User: How does a binder cover a surface where greasy tryptophan rings lie among acidic and basic side chains? The target is a putative endonuclease containing a URI domain, from Alphaproteobacteria, possibly one domain of a larger protein.

Target sequence: MEREKQGGWVYIMADRYRGTIYVGSTADLAFRMTQHRKGQGSKFCAEYGLTRLVWMELLPTMQEAMDQEKCVKRWRREWKFALIEKGNPNWCDLFDNILN

Starting 70-residue minibinder: SPEERAREEIERLARTFEKLVARALDIYLALAGKSPSDELLQEFVENVAGKYGAFKARVADVLAELARRQ

Folding the sequences together gives this model.
Amino acid sequence: MEREKQGGWVYIMADRYRGTIYVGSTADLAFRMTQHRKGQGSKFCAEYGLTRLVWMELLPTMQEAMDQEKCVKRWRREWKFALIEKGNPNWCDLFDNILN
Amino acid sequence: SPEERAREEIERLARTFEKLVARALDIYLALAGKSPSDELLQEFVENVAGKYGAFKARVADVLAELARRQ
């Protein structure tokens, strides 16, 4: 009761290389990505076809993930691109990585 | 003890903050290496300020919880 560890994910969705992007957070990344791929994730992602997971980060608590989501959302596109490209320069879909 | 657990949690929060700042710095240096500007520097400073704000909020949560246990 005092503490139950529950990590949280911050993630970025995109439609294509350096395209439209969406920043979100979730306690269950695999489930959330499945929703996005079915067009059931967010209205924005469904409307613009954002189904590619291009960046993700696990933080120790969901609150910390929510904090980081707010920070990343405020970044200019150039900063978000640099964040993505540091580890995923070609914006490959990372969905299979979270299944493994 | 409650105090020791609070200390450990704050130290973990500090390490997370440092890691996030280090990554922001790496991004800043990569972007500045291509196209340096005062605007880019200001954006970096604002990014760090946001991370510090989040860190302060989580430390306050830990201390409030410690106070409730006393």
């Amino acid at each position: 009761m005092e503490r139950e560890k529950q990590g949280g994910w911050v993630y970025i969705m995109a439609d294509r290389y350096r395209g439209t992007i969406y920043v979100g957070s979730t306690a269950d990344l695999a489930f959330r990505m499945t929703q996005h791929r079915k067009g059931q994730g967010s209205k924005f992602c469904a409307e613009y076809g954002l189904t590619r997971l291009v960046w993700m980060e696990l933080l120790p608590t969901m609150q910390e993930a929510m904090d980081q989501e707010k920070c990343v959302k405020r970044w200019r596109r150039e900063w978000k691109f640099a964040l993505i490209e540091k580890g995923n320069p070609n914006w490959c879909d990372l969905f299979d990585n979270i299944l493994n | 003890s409650p105090e020791e657990r609070a200390r450990e949690e704050i130290e973990r929060l500090a390490r997370t903050f440092e890691k996030l700042v280090a990554r922001a710095l790496d991004i800043y240096l990569a972007l500045a290496g291509k196209s340096p500007s005062d605007e880019l520097l200001q954006e970096f400073v604002e990014n760090v300020a946001g991370k510090y704000g989040a860190f302060k909020a989580r430390v306050a949560d830990v201390l409030a919880e410690l106070a409730r246990r006393q």

Expert: It has to pair charges while burying nonpolar surface. All structures and binding outcomes here are computed, not measured. The binder lays two helices against the site, with Ile27, Tyr28, Leu31, Leu40 and Phe44 gathered around target Trp79. Binder arginines meet the target's Glu57, Glu64 and Asp67. This design is our reference until another improves on it.

User: What does glutamine in place of Glu43 do?

Expert: Predicted binding is reduced. Glu43, on the binder's second helix, lies against target Arg76 and Trp79, with a salt bridge to the arginine and a hydrogen bond to the tryptophan. Glutamine keeps the shape but drops the charge, which may matter in this background, though the design yields no reliable pose to check.

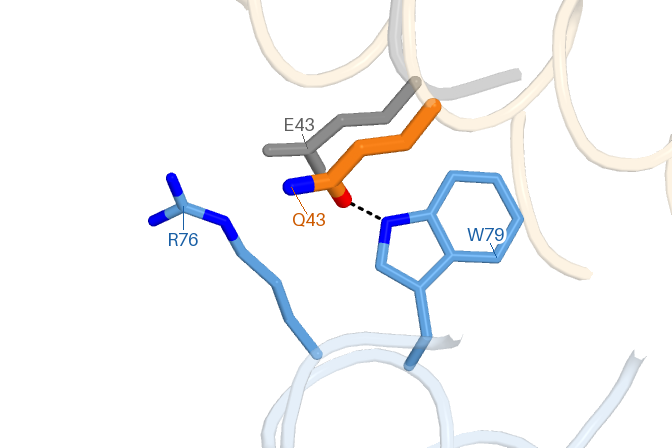
Glutamine (orange) in place of binder Glu43 (gray), with target Arg76 and Trp79 in blue. The close-ups each come from a single predicted structure, whose polar contacts are dashed; the description keeps to bonds found in a majority of the models.

User: And tryptophan in place of Phe44?

Expert: It is predicted to destabilize the complex severely. Phe44, also on the second helix, rests against target Trp79. The new design cannot be placed with confidence, so it is only an inference that the larger ring crowds this cluster.

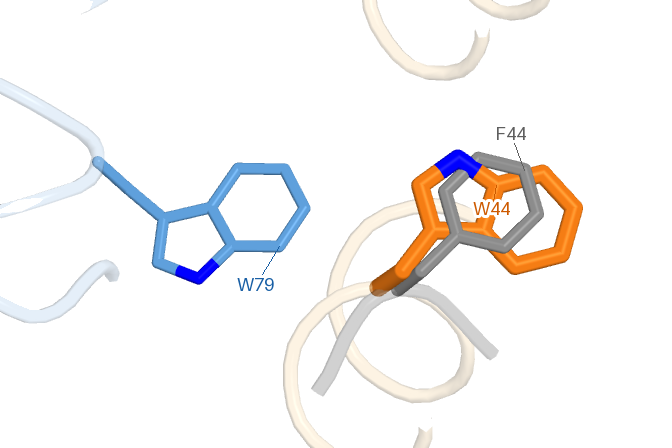
Tryptophan in place of Phe44, overlaid on the reference pose beside target Trp79.

User: What about phenylalanine in place of Leu31?

Expert: Predicted binding is essentially unchanged. From the first helix, leucine touches target Trp79, while phenylalanine also reaches Glu78 and Ala82. Binder Leu40 gains contact with target Arg76, but target Trp79 loses its hydrogen bond from Glu43 and its packing with Phe44. Gains and losses seem to cancel, and the reference keeps leucine.

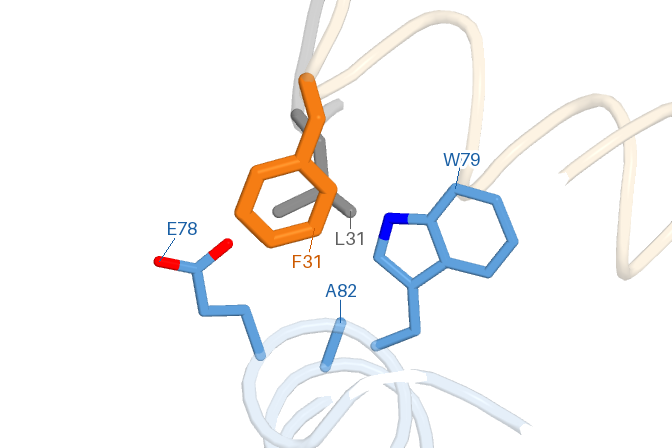
Phenylalanine in place of Leu31, with target Glu78, Trp79 and Ala82.

User: How does arginine in place of Glu43 fare?

Expert: This design is predicted to bind far worse. The glutamate that pairs with target Arg76 and hydrogen-bonds to Trp79 becomes a longer, positive side chain. Repulsion from Arg76 is a plausible cause, although no dependable arrangement emerges.

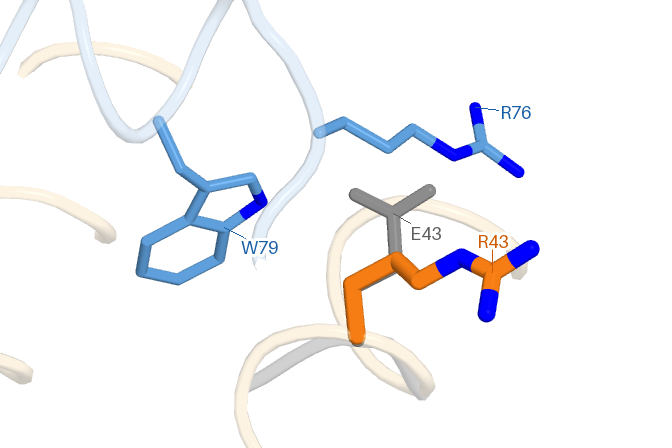
Arginine in place of Glu43, overlaid on the reference pose with target Arg76 and Trp79.

User: And tryptophan in place of Arg69?

Expert: Predicted binding is much weaker. Arg69 sits at the end of the second helix and has no lasting contact with the target, yet the substitution leaves the binder's placement uncertain. The contacts do not explain this result.

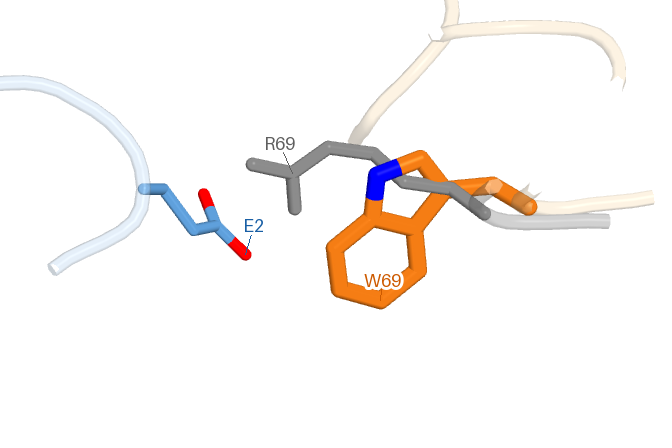
Tryptophan in place of Arg69, overlaid on the reference pose with target Glu2.

User: What happens with methionine in place of Arg12?

Expert: Predicted binding is sharply reduced. Arg12, on the first helix, leans on target Pro60 and forms a salt bridge with Glu64. Methionine offers a flexible nonpolar chain but nothing to pair with the carboxylate, which may be why no convincing pose remains.

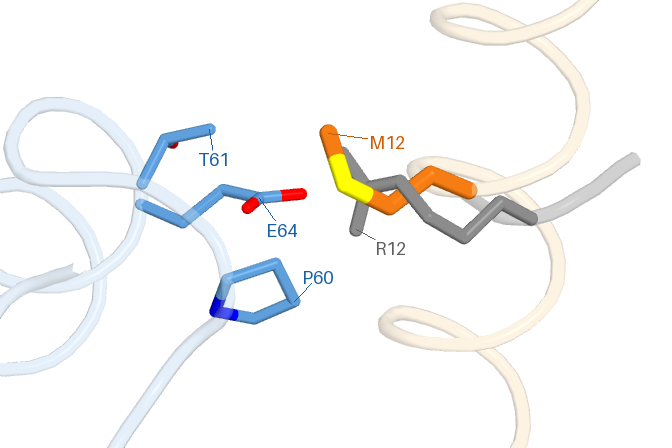
Methionine in place of Arg12, with target Pro60, Thr61 and Glu64.

User: And glutamine in place of Glu18?

Expert: The design is predicted to bind more tightly, and it becomes the reference. Neither side chain at this first-helix position steadily touches the target, so the contacts offer no explanation for the benefit of removing this negative charge. Gln18 carries forward.

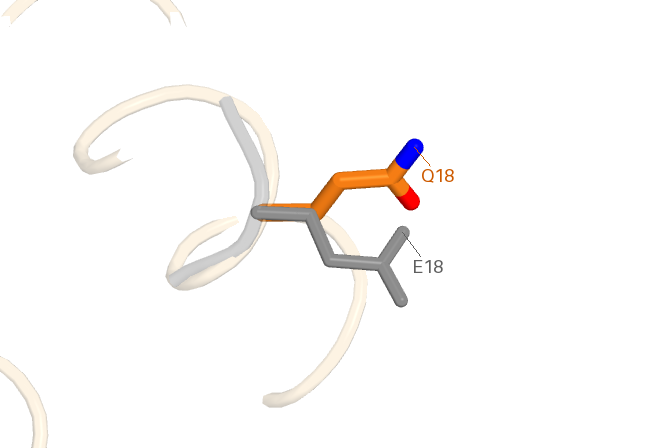
Glutamine in place of Glu18, with no target residue near enough to draw.

User: What does tyrosine in place of Arg58 do?

Expert: It is predicted to destabilize the complex greatly. From the second helix, Arg58 lies along target Gln63 and pairs with Asp67. Tyrosine's contacts cannot be trusted, but a rigid, neutral ring is probably a poor substitute for a flexible cation beside an aspartate.

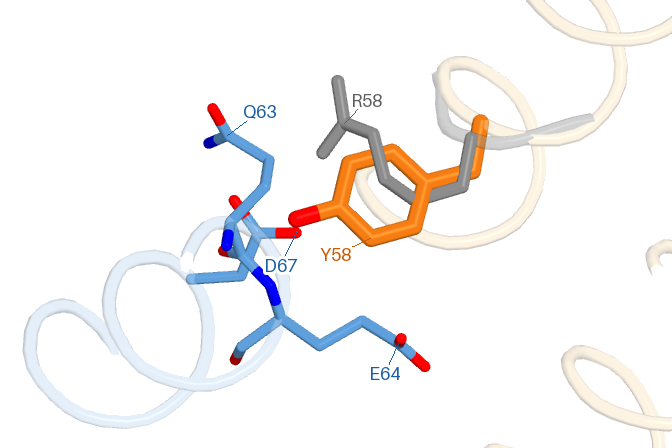
Tyrosine in place of Arg58, overlaid on the reference pose with target Gln63, Glu64 and Asp67.

User: How about tryptophan in place of Arg12?

Expert: This one is predicted to bind much more weakly. Aromatic rings can stack on proline, but no clear pose supports that at target Pro60. As with methionine, the likely problem is the loss of a charged partner for target Glu64.

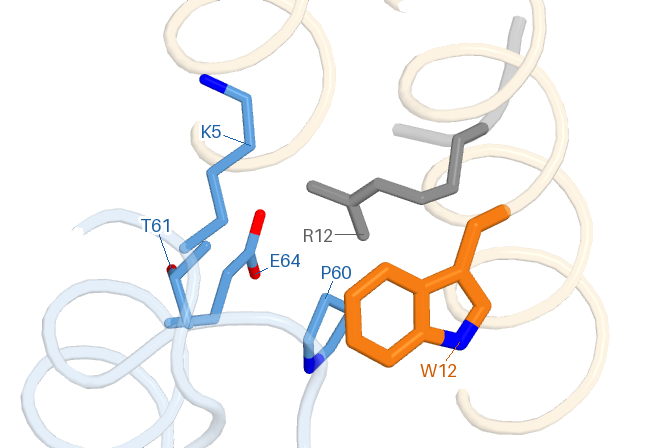
Tryptophan in place of Arg12, with target Lys5, Pro60, Thr61 and Glu64.

User: And glutamine in place of Arg12?

Expert: Predicted binding is weaker, so arginine stays. Glutamine preserves the contact with target Pro60 but loses the salt bridge to Glu64, which now touches and hydrogen-bonds to binder Thr16. That partial compensation, along with glutamine's polarity, may explain why the penalty is smaller than with methionine or tryptophan.

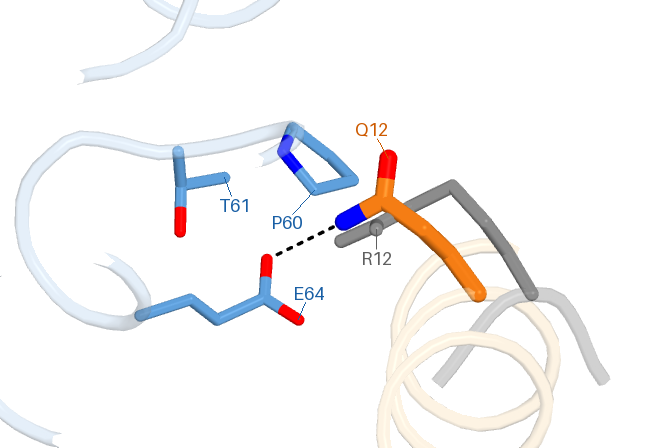
Glutamine in place of Arg12, with target Pro60, Thr61 and Glu64.

User: What about glycine in place of Ala54?

Expert: The design is predicted to bind far worse, and its position on the target is unresolved. Ala54, on the second helix, sits against target Asp67. Glycine removes the methyl group and tends to loosen helices, and either effect could contribute.

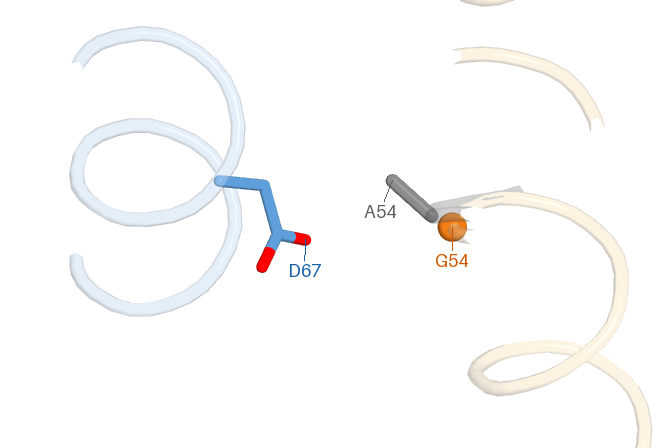
Glycine in place of Ala54, overlaid on the reference pose with target Asp67.

User: What if valine in place of Arg12 comes with lysine in place of Glu43?

Expert: Predicted binding is greatly reduced, with no trustworthy pose. The salt bridges to target Glu64 and Arg76 both lose their binder partners, and lysine would bring a like charge toward Arg76. Both changes look unfavorable, but this design cannot apportion the loss.

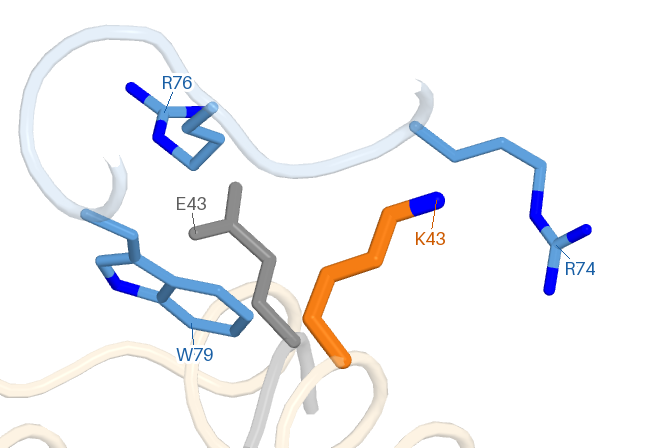
Lysine in place of Glu43, with target Arg74, Arg76 and Trp79.

User: And leucine in place of Ala24?

Expert: It is predicted to stabilize the complex greatly. Alanine, on the first helix, only grazes target Trp79, whereas leucine presses against both Trp75 and Trp79. Binder Ile27 also gains contact with target Ala82, and binder Lys51 now hydrogen-bonds to target Gln68 and touches Cys71. Leucine probably fills a gap beside the rings, burying nonpolar surface and helping both helices settle. The new reference carries Gln18 and Leu24.

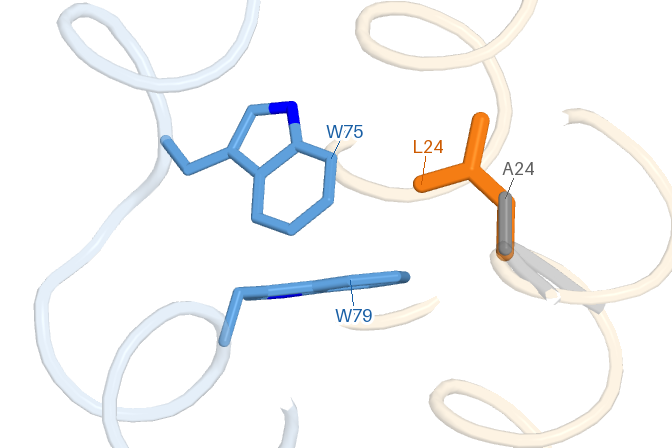
Leucine in place of Ala24, with target Trp75 and Trp79.

User: How does valine in place of Ile27 fare?

Expert: Predicted binding is far weaker. Ile27, one helical turn from Leu24, contacts target Trp75, Trp79, Ala82 and Leu83. Valine is just one carbon smaller, yet the design has no well-defined pose, suggesting that this hydrophobic patch needs isoleucine's full reach.

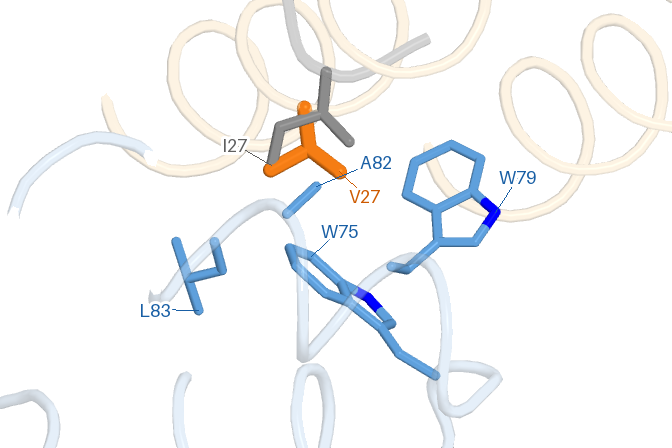
Valine in place of Ile27, with target Trp75, Trp79, Ala82 and Leu83.

User: What about methionine in place of Phe44 together with isoleucine in place of Arg58?

Expert: The pair is predicted to destabilize the complex badly. It removes both the aromatic ring against target Trp79 and the arginine that touches target Gln63 and pairs with Asp67. The new contacts are too uncertain to read, and either substitution or both could be responsible.

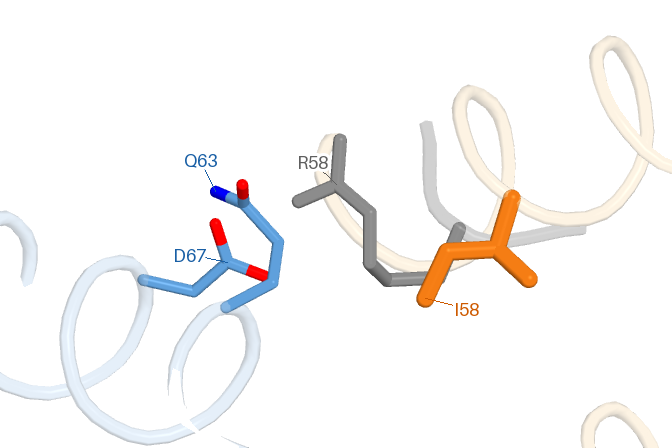
Isoleucine in place of Arg58, overlaid on the reference pose with target Gln63 and Asp67.

User: And leucine in place of Gly50 with glycine in place of Ala54?

Expert: This design is predicted to bind much worse and lacks a credible placement. In the reference, Gly50 on the second helix just brushes target Cys71, and Ala54 meets target Asp67. Glycine at 54 is already costly alone, so leucine's own effect is unknown, except that it fails to rescue the design.

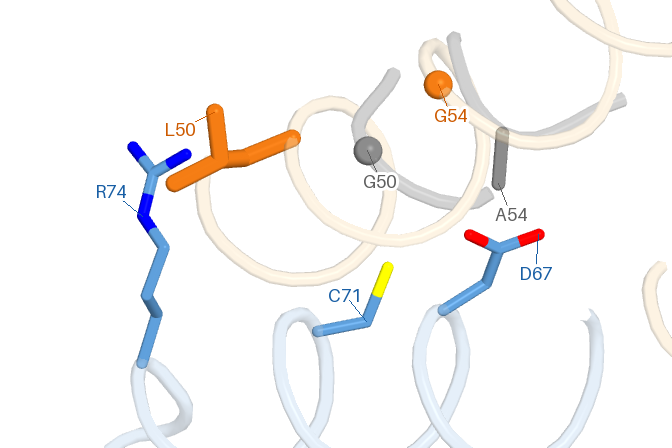
Leucine in place of Gly50 and glycine in place of Ala54, overlaid on the reference pose with target Asp67, Cys71 and Arg74.

User: What about glutamine in place of Glu43 with glutamine in place of Lys51?

Expert: Predicted binding is improved, and both substitutions enter the reference. Gln43 loses the salt bridge but still lies against target Arg76 and Trp79 and hydrogen-bonds to the latter. Gln51, further along the second helix, keeps the hydrogen bond to target Gln68 while losing contact with Cys71. Binder Leu20 gains packing against Gln68.

Glutamine at 43 alone reduces predicted binding in the starting design, so context seems to matter. Perhaps the packing from Leu24 makes the salt bridge dispensable, or removing opposite charges together is better tolerated. Neither substitution can be credited separately.

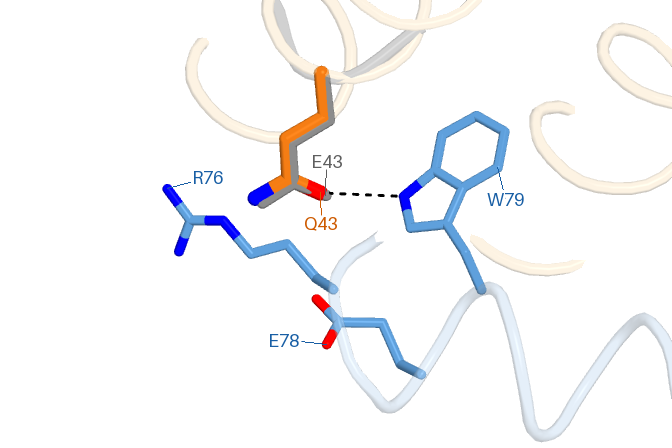
Glutamine in place of Glu43, with target Arg76, Glu78 and Trp79.

User: Which design is best overall?

Expert: This latest reference, which is predicted to bind far better than the start and has a confidently modelled interface. It has glutamine in place of Glu18, Glu43 and Lys51, and leucine in place of Ala24.

Its sequence: SPEERAREEIERLARTFQKLVARLLDIYLALAGKSPSDELLQQFVENVAGQYGAFKARVADVLAELARRQ

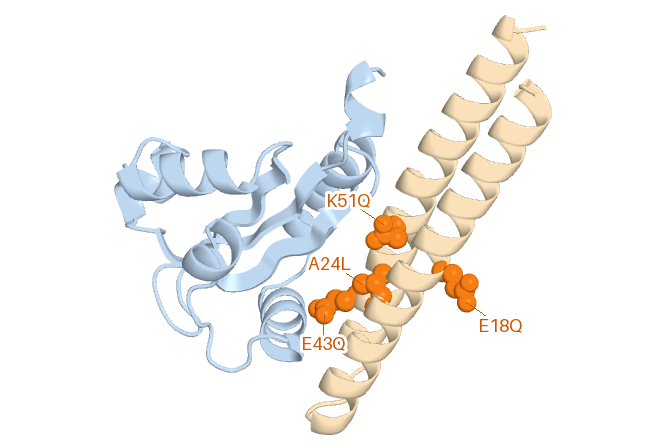
The whole final complex, with the target pale blue, the binder pale orange and the side chains that differ from the start as orange spheres.

User: So what does this target want from a binder?

Expert: The predictions favor closely fitted hydrophobic side chains over target Trp75 and Trp79: leucine at binder position 24, isoleucine at 27 and phenylalanine at 44, with either leucine or phenylalanine at 31. They favor arginines at binder positions 12 and 58 to pair with target Glu64 and Asp67, and alanine at 54 against that aspartate. Binder position 43 suits a hydrogen-bond partner for target Trp79, either glutamate or, in the final background, glutamine, accompanied there by Gln51 bonding to target Gln68.

They disfavor positive charge facing target Arg76, neutral replacements for binder Arg12 or Arg58, tryptophan at 44, and trimming Ile27 or Ala54. Positions without steady contacts also deserve care, since the predictions favor glutamine at 18 and strongly disfavor tryptophan at 69.